# How a nanobody meets the SET domain of a fungal protein: a residue-by-residue account

The target is a SET domain-containing protein from Fungi incertae sedis, and the sequence shown may be only one domain of it: MPSNQECETDVNKPLSFNKDLSELVQVLKPLNGEKNFTSKLVSKVHFKAGQIIYPLKGLTLAKKRYTTVQIGENNHIELNSDLVYMNHSCDPSVNVDTDNRFVIAMKDIAPGAELTFFYPTTEWDMDQPFQCWCSHPKCIKEVQGAKYLPKHVFEENKYIFNSHILKLKASE

The binder is a nanobody, numbered sequentially along the chain shown rather than by an antibody scheme, and it starts as: QVQLVETGGGLVQPGGSLRLSCTASGFTTLPAIATWYRQAPGKQRELVAVILRDGKGKNYTDSVRGRFTISRDNTKNMVYLQMNSLKPEDTAVYYCNVQGADSWGQGTQVTVSS

SET domains are best known as the catalytic domains of many protein lysine methyltransferases. Every structure and every outcome described here is computed; none has been measured, and whether any of these designs really binds is unknown.

The modelled site has three parts. The first is a largely greasy patch where the target's Ala49, Gly50 and Ile52 lie near Ile104 and Met106. In the starting design, the binder's Ile33, in the first binding loop (CDR1), reaches Ile104 and Asn95, while Val50 and Leu52, in the second loop (CDR2), cover much of the rest. The second part is polar: the target's Asn95, Asp97, Asp99 and Asn100 face the binder's third loop (CDR3), where Gln99 hydrogen-bonds to Asn95, and the framework residue Tyr37 hydrogen-bonds to Asn100. The third is the stretch from Asn157 to Lys167, which mixes aromatic, greasy and charged residues. There the binder's Arg53 holds the backbone of Asn157, and its Asp102 forms a salt bridge with Lys167. At the edge, framework residues Gln44 and Leu47 lean on the target's Lys13 and Leu15.

## Trial 1: Asp102Gly

Asp102, near the end of CDR3, becomes glycine, and the predicted effect is neutral, so the starting design remains the running best. The aspartate pairs its negative charge with the target's Lys167. Glycine has no side chain to do this and only grazes Asp99 and Ser163. Elsewhere, the binder's Arg45 picks up a contact with the target's Asn12, which may offset part of the loss, though the contacts do not settle why the balance comes out even.

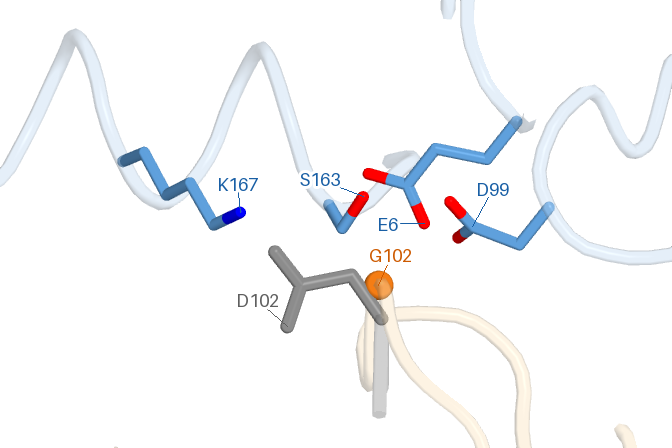
Asp102Gly in close-up, with the old side chain in gray, the new one in orange and the target's Glu6, Asp99, Ser163 and Lys167 in blue. In every panel, a dashed line is a polar contact in that particular model; the description keeps to bonds found in a majority of the models.

## Trial 2: Gly100His

Gly100, in the middle of CDR3, is replaced by histidine. The predicted effect is positive, and His100 is carried forward in a new running best. The glycine offers the target only a hydrogen bond from its backbone to Asp99. The histidine side chain lies against the target's Tyr159 and Leu166 and hydrogen-bonds to the backbone of Phe161, while the neighboring Gln99 gives up its contact with Ile160. A likely reason for the gain is that an aromatic ring that can also hydrogen-bond suits a surface offering both greasy side chains and exposed backbone.

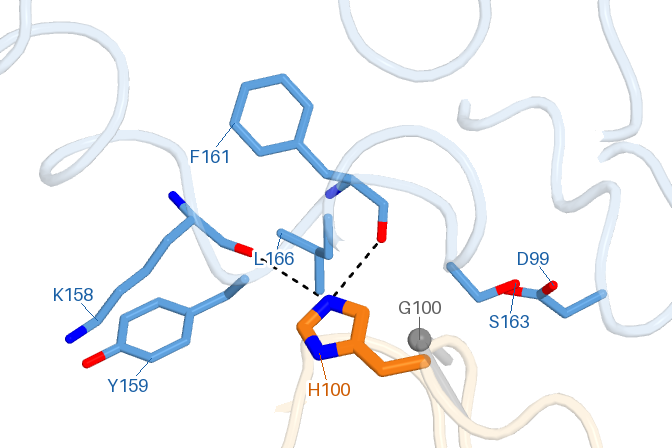
Gly100His in close-up, with the target's Asp99, Lys158, Tyr159, Phe161, Ser163 and Leu166.

## Trial 3: Asn59Gly

With Asn59, at the far end of CDR2, changed to glycine, the predicted effect is negative, and the running best stays as it was. Asn59 rests against the target's Gln51, a pairing of two polar side chains. Glycine leaves little more than a light touch on Gly50. Several contacts appear elsewhere: the binder's Tyr37 against Asn100, Leu47 against Ile52 and Gln99 against Ile160. They do not make up the difference, which suggests that the side chain facing Gln51 is worth keeping.

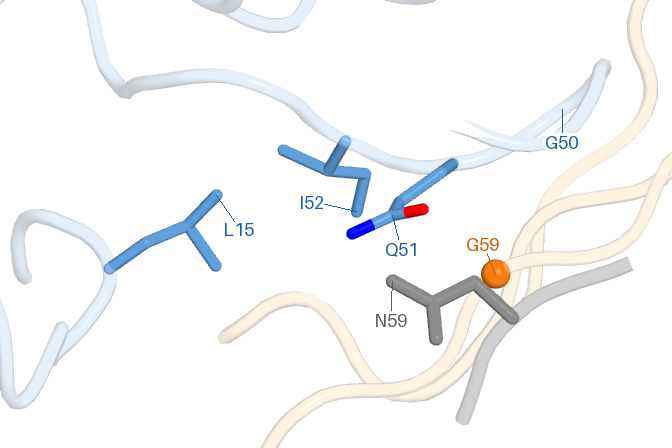
Asn59Gly in close-up, with the target's Leu15, Gly50, Gln51 and Ile52.

## Trial 4: Pro31Gly

This change swaps Pro31, in CDR1, for glycine. The predicted effect is positive, and Gly31 joins His100 in the running best. Residue 31 itself hardly explains it, since both proline and glycine make only slight contact with the target's Tyr159. The differences lie nearby: the binder's Ile33 now reaches Met106, Thr35 meets Phe102, and Asn97 hydrogen-bonds to Asn100. Glycine is far more flexible than proline, so the loop may settle more easily against the target, but that is an inference.

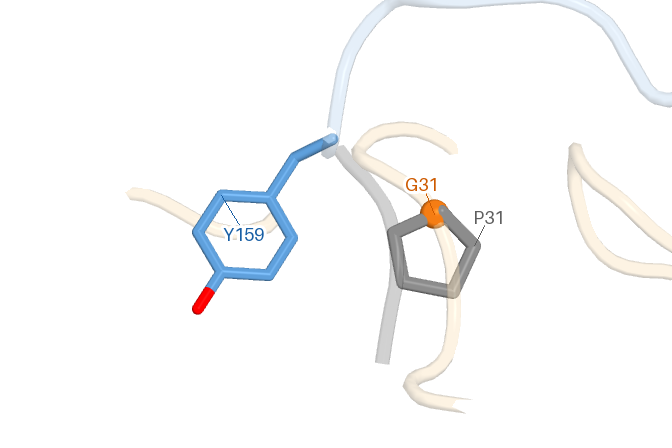
Pro31Gly in close-up, with the target's Tyr159.

## Trial 5: Gly57Arg

Gly57, in CDR2, becomes arginine, and the predicted effect is strongly negative; the running best is unchanged. The glycine sits lightly against the target's Ala49 and Gly50. With arginine in its place, the model no longer arrives at a binding arrangement it trusts, so there are no new contacts to interpret. The probable difficulty is bulk: arginine is long and charged, and it replaces a residue with no side chain at a close approach to two small ones.

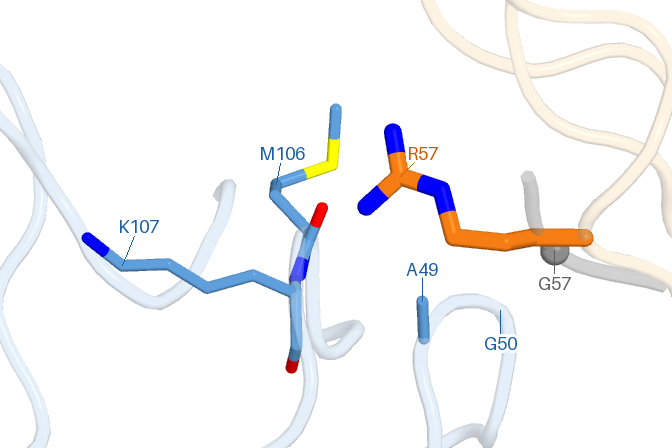
Gly57Arg in close-up, the variant laid onto the earlier design's pose, with the target's Ala49, Gly50, Met106 and Lys107.

## Trial 6: Ile33Val/Arg53Phe/Gly57Glu

Three changes arrive together, one in CDR1 and two in CDR2, and their combined predicted effect is strongly negative. The running best keeps its Ile33, Arg53 and Gly57. There, Ile33 nestles among the target's Asn95, Asp97, Phe102, Ile104 and Met106, Arg53 lies against Tyr159 and hydrogen-bonds to it, and Gly57 skims Ala49 and Gly50. The triple variant yields no dependable pose. Phenylalanine cannot replace arginine's charge or its hydrogen bond, and glutamate brings bulk and charge to position 57, but the trial cannot say which change does the harm.

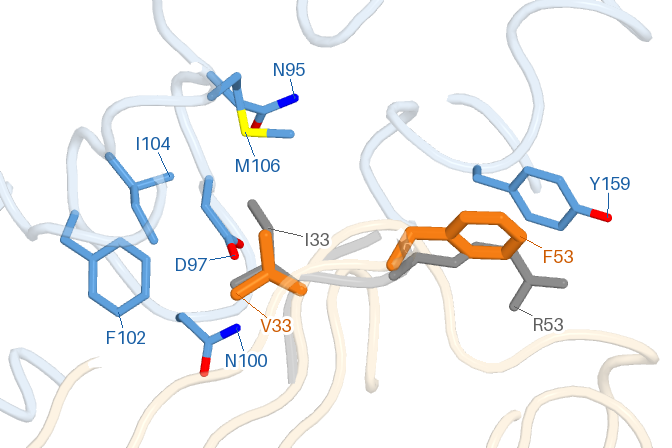
Ile33Val/Arg53Phe in close-up, the variant laid onto the earlier design's pose, with the target's Asn95, Asp97, Asn100, Phe102, Ile104, Met106 and Tyr159.

## Trial 7: Ile33Val/Gly57Ser/Asn97His

Here valine at 33 and serine at 57 come with histidine at 97, at the start of CDR3. Together their predicted effect is positive, and all three are carried forward. Val33 is smaller than isoleucine and keeps only the target's Phe102 and Ile104 from the earlier set of neighbors. Ser57 gains a modest contact with Ala49. His97 still lies against Asn100, but its side chain now hydrogen-bonds to the backbone of Asp99 instead of to Asn100. The new histidine contact may contribute, yet the credit belongs to the set, not to any one member.

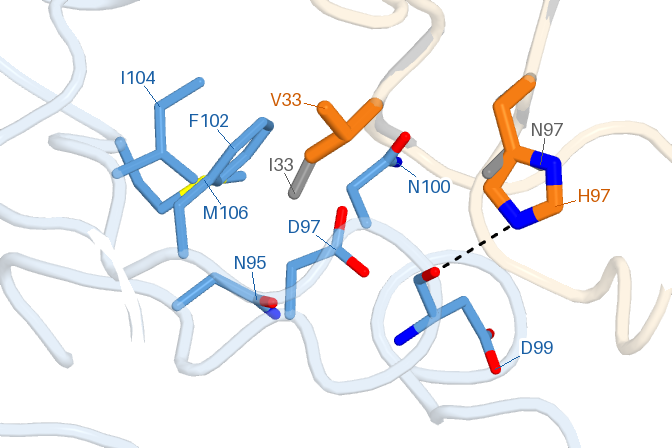
Ile33Val/Asn97His in close-up, with the target's Asn95, Asp97, Asp99, Asn100, Phe102, Ile104 and Met106.

## Trial 8: Asp102Leu

Position 102 changes again, this time from aspartate to leucine, and the predicted effect is negative. Asp102 therefore stays in the running best. The salt bridge with the target's Lys167 disappears, and leucine leans on Ser163 instead. Losing the charge pair cannot be the whole story, because glycine lost it too, in an earlier background, at no predicted cost. A fitting inference is that a greasy side chain is poorly matched to a polar serine and a charged lysine.

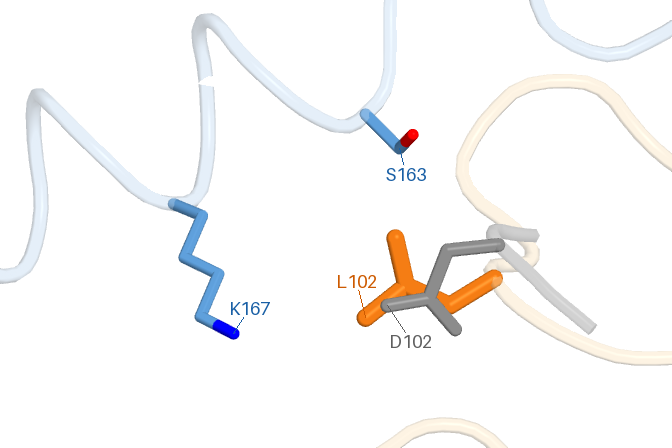
Asp102Leu in close-up, with the target's Ser163 and Lys167.

## Trial 9: Ser57Gly

Returning Ser57 to glycine has a neutral predicted effect, and the running best retains the serine. The contact with the target's Ala49 shrinks to a light brush against Ala49 and Gly50, while the binder's Arg45 gains a hydrogen bond to the backbone of Val11. This isolates one member of the earlier trio: serine at 57 is tolerated but appears to add little by itself.

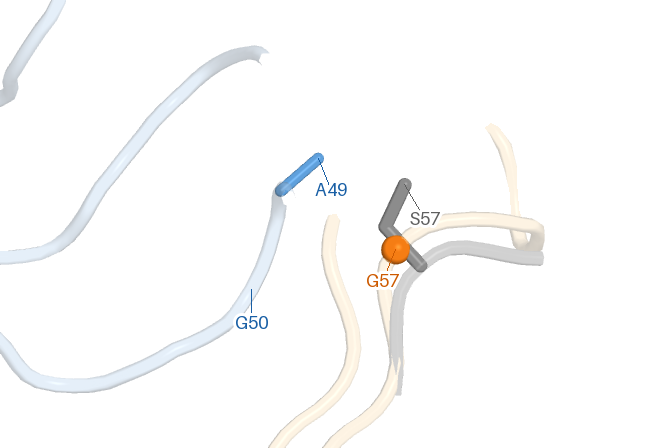
Ser57Gly in close-up, with the target's Ala49 and Gly50.

## Trial 10: Ala101Pro

Ala101, between His100 and Asp102 in CDR3, becomes proline. The predicted effect is strongly negative, and the alanine stays. Its own contacts with the target's Asp99 and Ser163 are slight, so little is lost directly, yet the variant gives no reliable pose. Proline restricts the backbone, and it may disturb the loop that presents the two neighboring side chains.

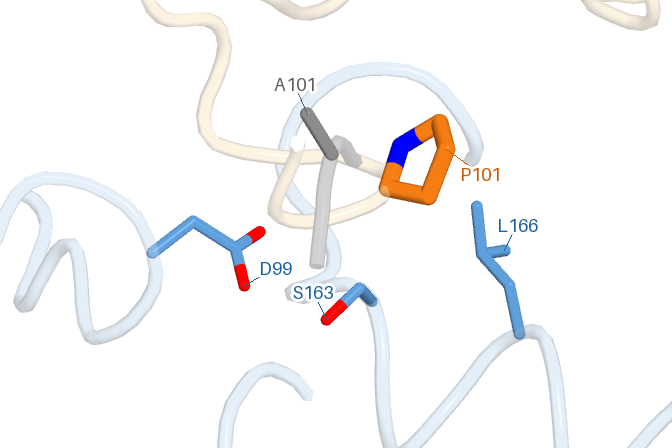
Ala101Pro in close-up, the variant laid onto the earlier design's pose, with the target's Asp99, Ser163 and Leu166.

## Trial 11: Gly31Thr/Val50Asp/Gln99Asn

One change falls in each binding loop, and the joint predicted effect is strongly negative; none is carried forward. In the running best, Gly31 only grazes the target's Tyr159, and Val50 lightly meets Gly50 and Ile104. Gln99 does more, hydrogen-bonding to Asn95 and Asn162 and lying against Asp97. The model finds no trustworthy arrangement for the variant. An aspartate near greasy Ile104 is an unpromising exchange, and asparagine is shorter than glutamine, but the three effects cannot be separated.

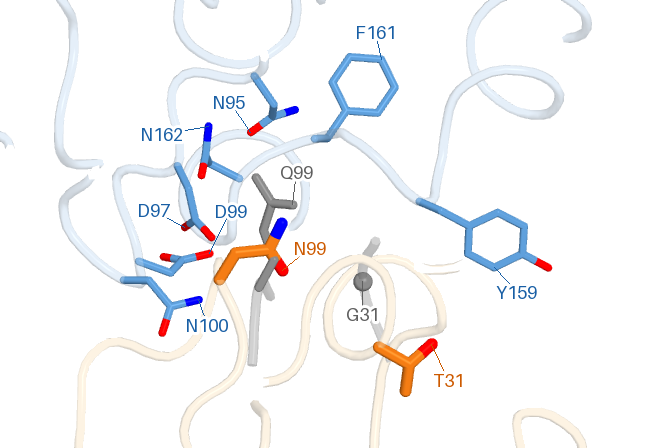
Gly31Thr/Gln99Asn in close-up, the variant laid onto the earlier design's pose, with the target's Asn95, Asp97, Asp99, Asn100, Tyr159, Phe161 and Asn162.

## Trial 12: Arg53Pro

Proline takes the place of Arg53 in CDR2, with a strongly negative predicted effect, and the running best keeps its arginine. The arginine's contact and hydrogen bond with the target's Tyr159 give way to a contact between Pro53 and Ile160. Val33 also gains Ile160, but the binder's Thr29 loses Tyr159, and Ala32 loses both its backbone pairing with Tyr159 and its contact with Ile160. Proline has no polar side chain with which to replace the arginine's hydrogen bond, which probably accounts for part of the drop.

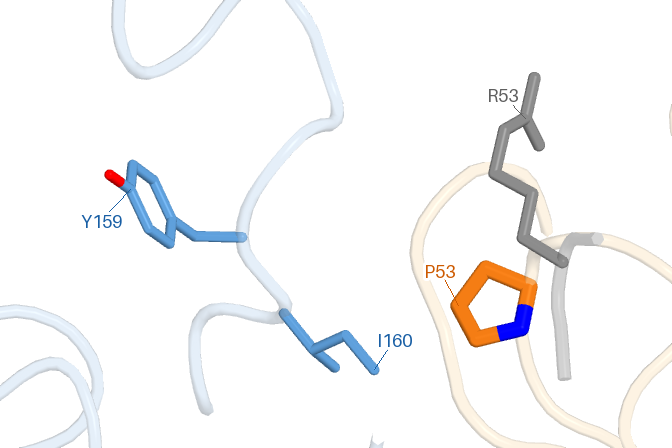
Arg53Pro in close-up, with the target's Tyr159 and Ile160.

## Trial 13: Leu52Thr

When Leu52, in CDR2, becomes threonine, the predicted effect is strongly negative, and the leucine remains. It fills the space beside the target's Ala49, Gly50 and Met106. Threonine is smaller and more polar, and the model loses confidence in the whole arrangement. The likely reason is that this greasy patch needs a greasy side chain of sufficient size.

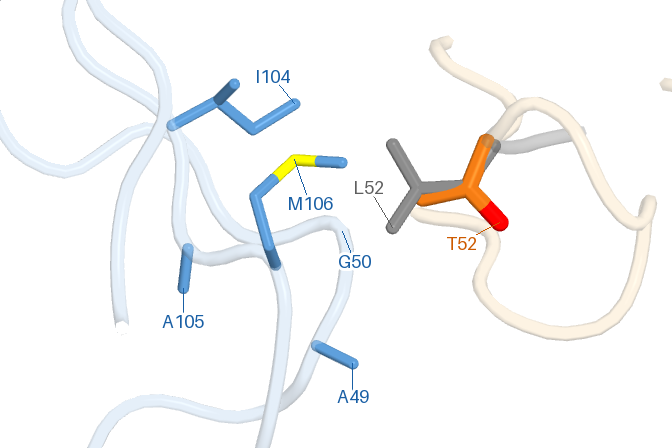
Leu52Thr in close-up, the variant laid onto the earlier design's pose, with the target's Ala49, Gly50, Ile104, Ala105 and Met106.

## Trial 14: Arg53Tyr

Tyrosine at position 53 has a negative predicted effect, though not a large one, so Arg53 stays in the running best. The new ring still lies against the target's Tyr159, but the hydrogen bond is gone, and Thr29 no longer touches that residue. Further away, Leu52 gains Ile104, and His97 exchanges its hydrogen bond to the backbone of Asp99 for one to Asn100. Keeping the contact with Tyr159 without the hydrogen bond seems to preserve only part of what arginine provides.

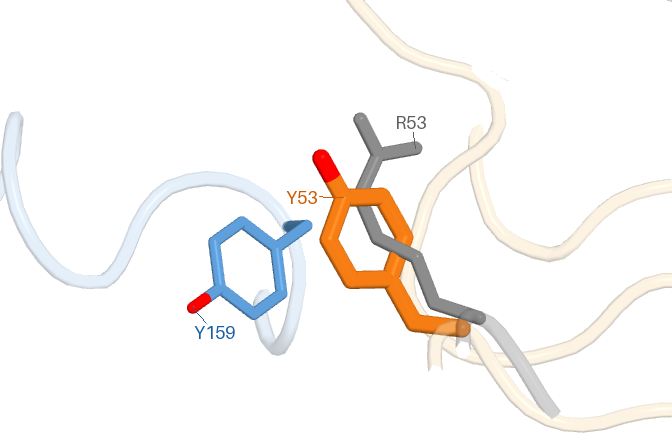
Arg53Tyr in close-up, with the target's Tyr159.

## Trial 15: Leu52Phe/Arg53Leu/Asp102Tyr

Two neighboring CDR2 residues and one in CDR3 change at once, and the predicted effect is strongly negative. The running best holds on to Leu52, Arg53 and Asp102. At stake are the greasy contact with Ala49, Gly50 and Met106, the hydrogen bond to Tyr159 and the salt bridge with Lys167, and no credible pose replaces them. Leucine and tyrosine cannot supply the charges they displace, but the share owed to each change remains unknown.

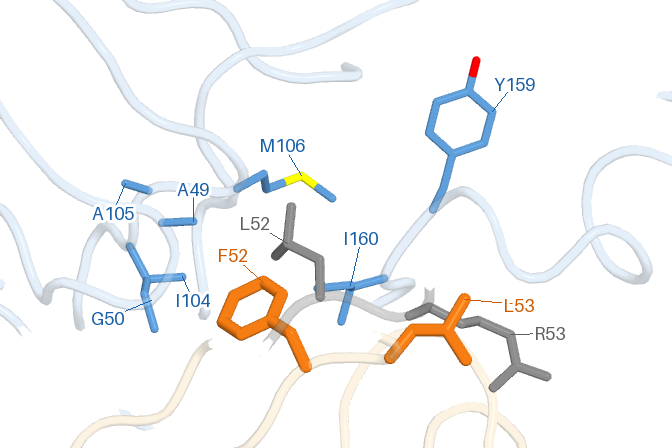
Leu52Phe/Arg53Leu in close-up, with the target's Ala49, Gly50, Ile104, Ala105, Met106, Tyr159 and Ile160.

## Trial 16: Arg53Gly

Glycine at position 53 has a strongly negative predicted effect, and the running best is unchanged. Removing the side chain removes both the contact and the hydrogen bond with the target's Tyr159, and the model offers no arrangement it can stand behind. The simplest inference is that the site needs a substantial side chain here.

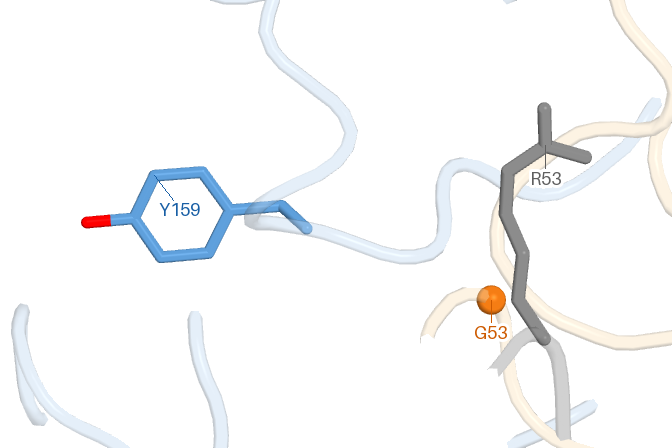
Arg53Gly in close-up, with the target's Tyr159.

## The overall best design

The overall best is the design reached in trial 7, which carries Pro31Gly, Ile33Val, Gly57Ser, Asn97His and Gly100His. Its predicted improvement over the start is large, and its modelled interface is confident: QVQLVETGGGLVQPGGSLRLSCTASGFTTLGAVATWYRQAPGKQRELVAVILRDGKSKNYTDSVRGRFTISRDNTKNMVYLQMNSLKPEDTAVYYCHVQHADSWGQGTQVTVSS

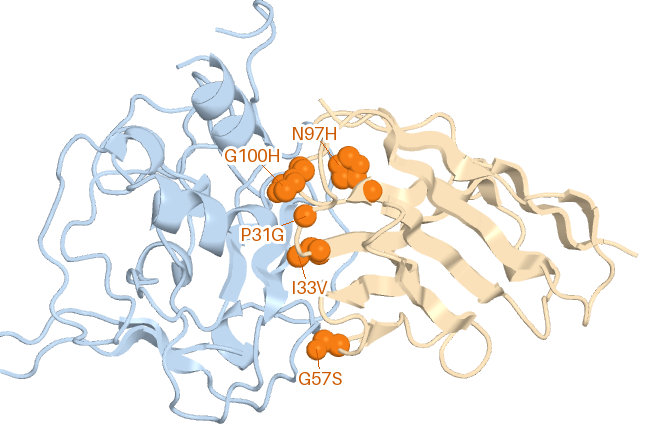
The whole final complex, with the target in pale blue, the binder in pale orange and the side chains that differ from the start as orange spheres.

## What this target wants from a binder

The predictions favor an arginine at position 53, reaching the target's Tyr159 with both contact and a hydrogen bond. Every replacement tried there ranks lower, alone or in company, and tyrosine, which keeps the contact, loses less than proline or glycine.

Beside Ala49, Gly50 and Met106, they favor leucine at 52. Threonine is strongly disfavored; phenylalanine was seen only alongside other changes, so its own effect is open. Position 57, close to the same patch, suits something small: glycine and serine rank alike, while arginine is strongly disfavored. Valine at 33 is compatible with the best design, but its separate contribution is unknown.

In CDR3, histidine at 100 is the clearest single gain, meeting Tyr159, Leu166 and nearby backbone. Histidine at 97 belongs to a favorable set but was never isolated. Gln99 makes polar contacts with Asn95 and Asn162 that look worth keeping, though its only replacement came with two others. Asn59, facing Gln51, is better kept than cut back to glycine.

Near Lys167, aspartate at 102 is a sensible choice but perhaps not an essential one: glycine matched it in the starting design, whereas leucine ranked lower in a later one. As for the backbone, the predictions favor glycine over proline at 31 and advise against proline at 101.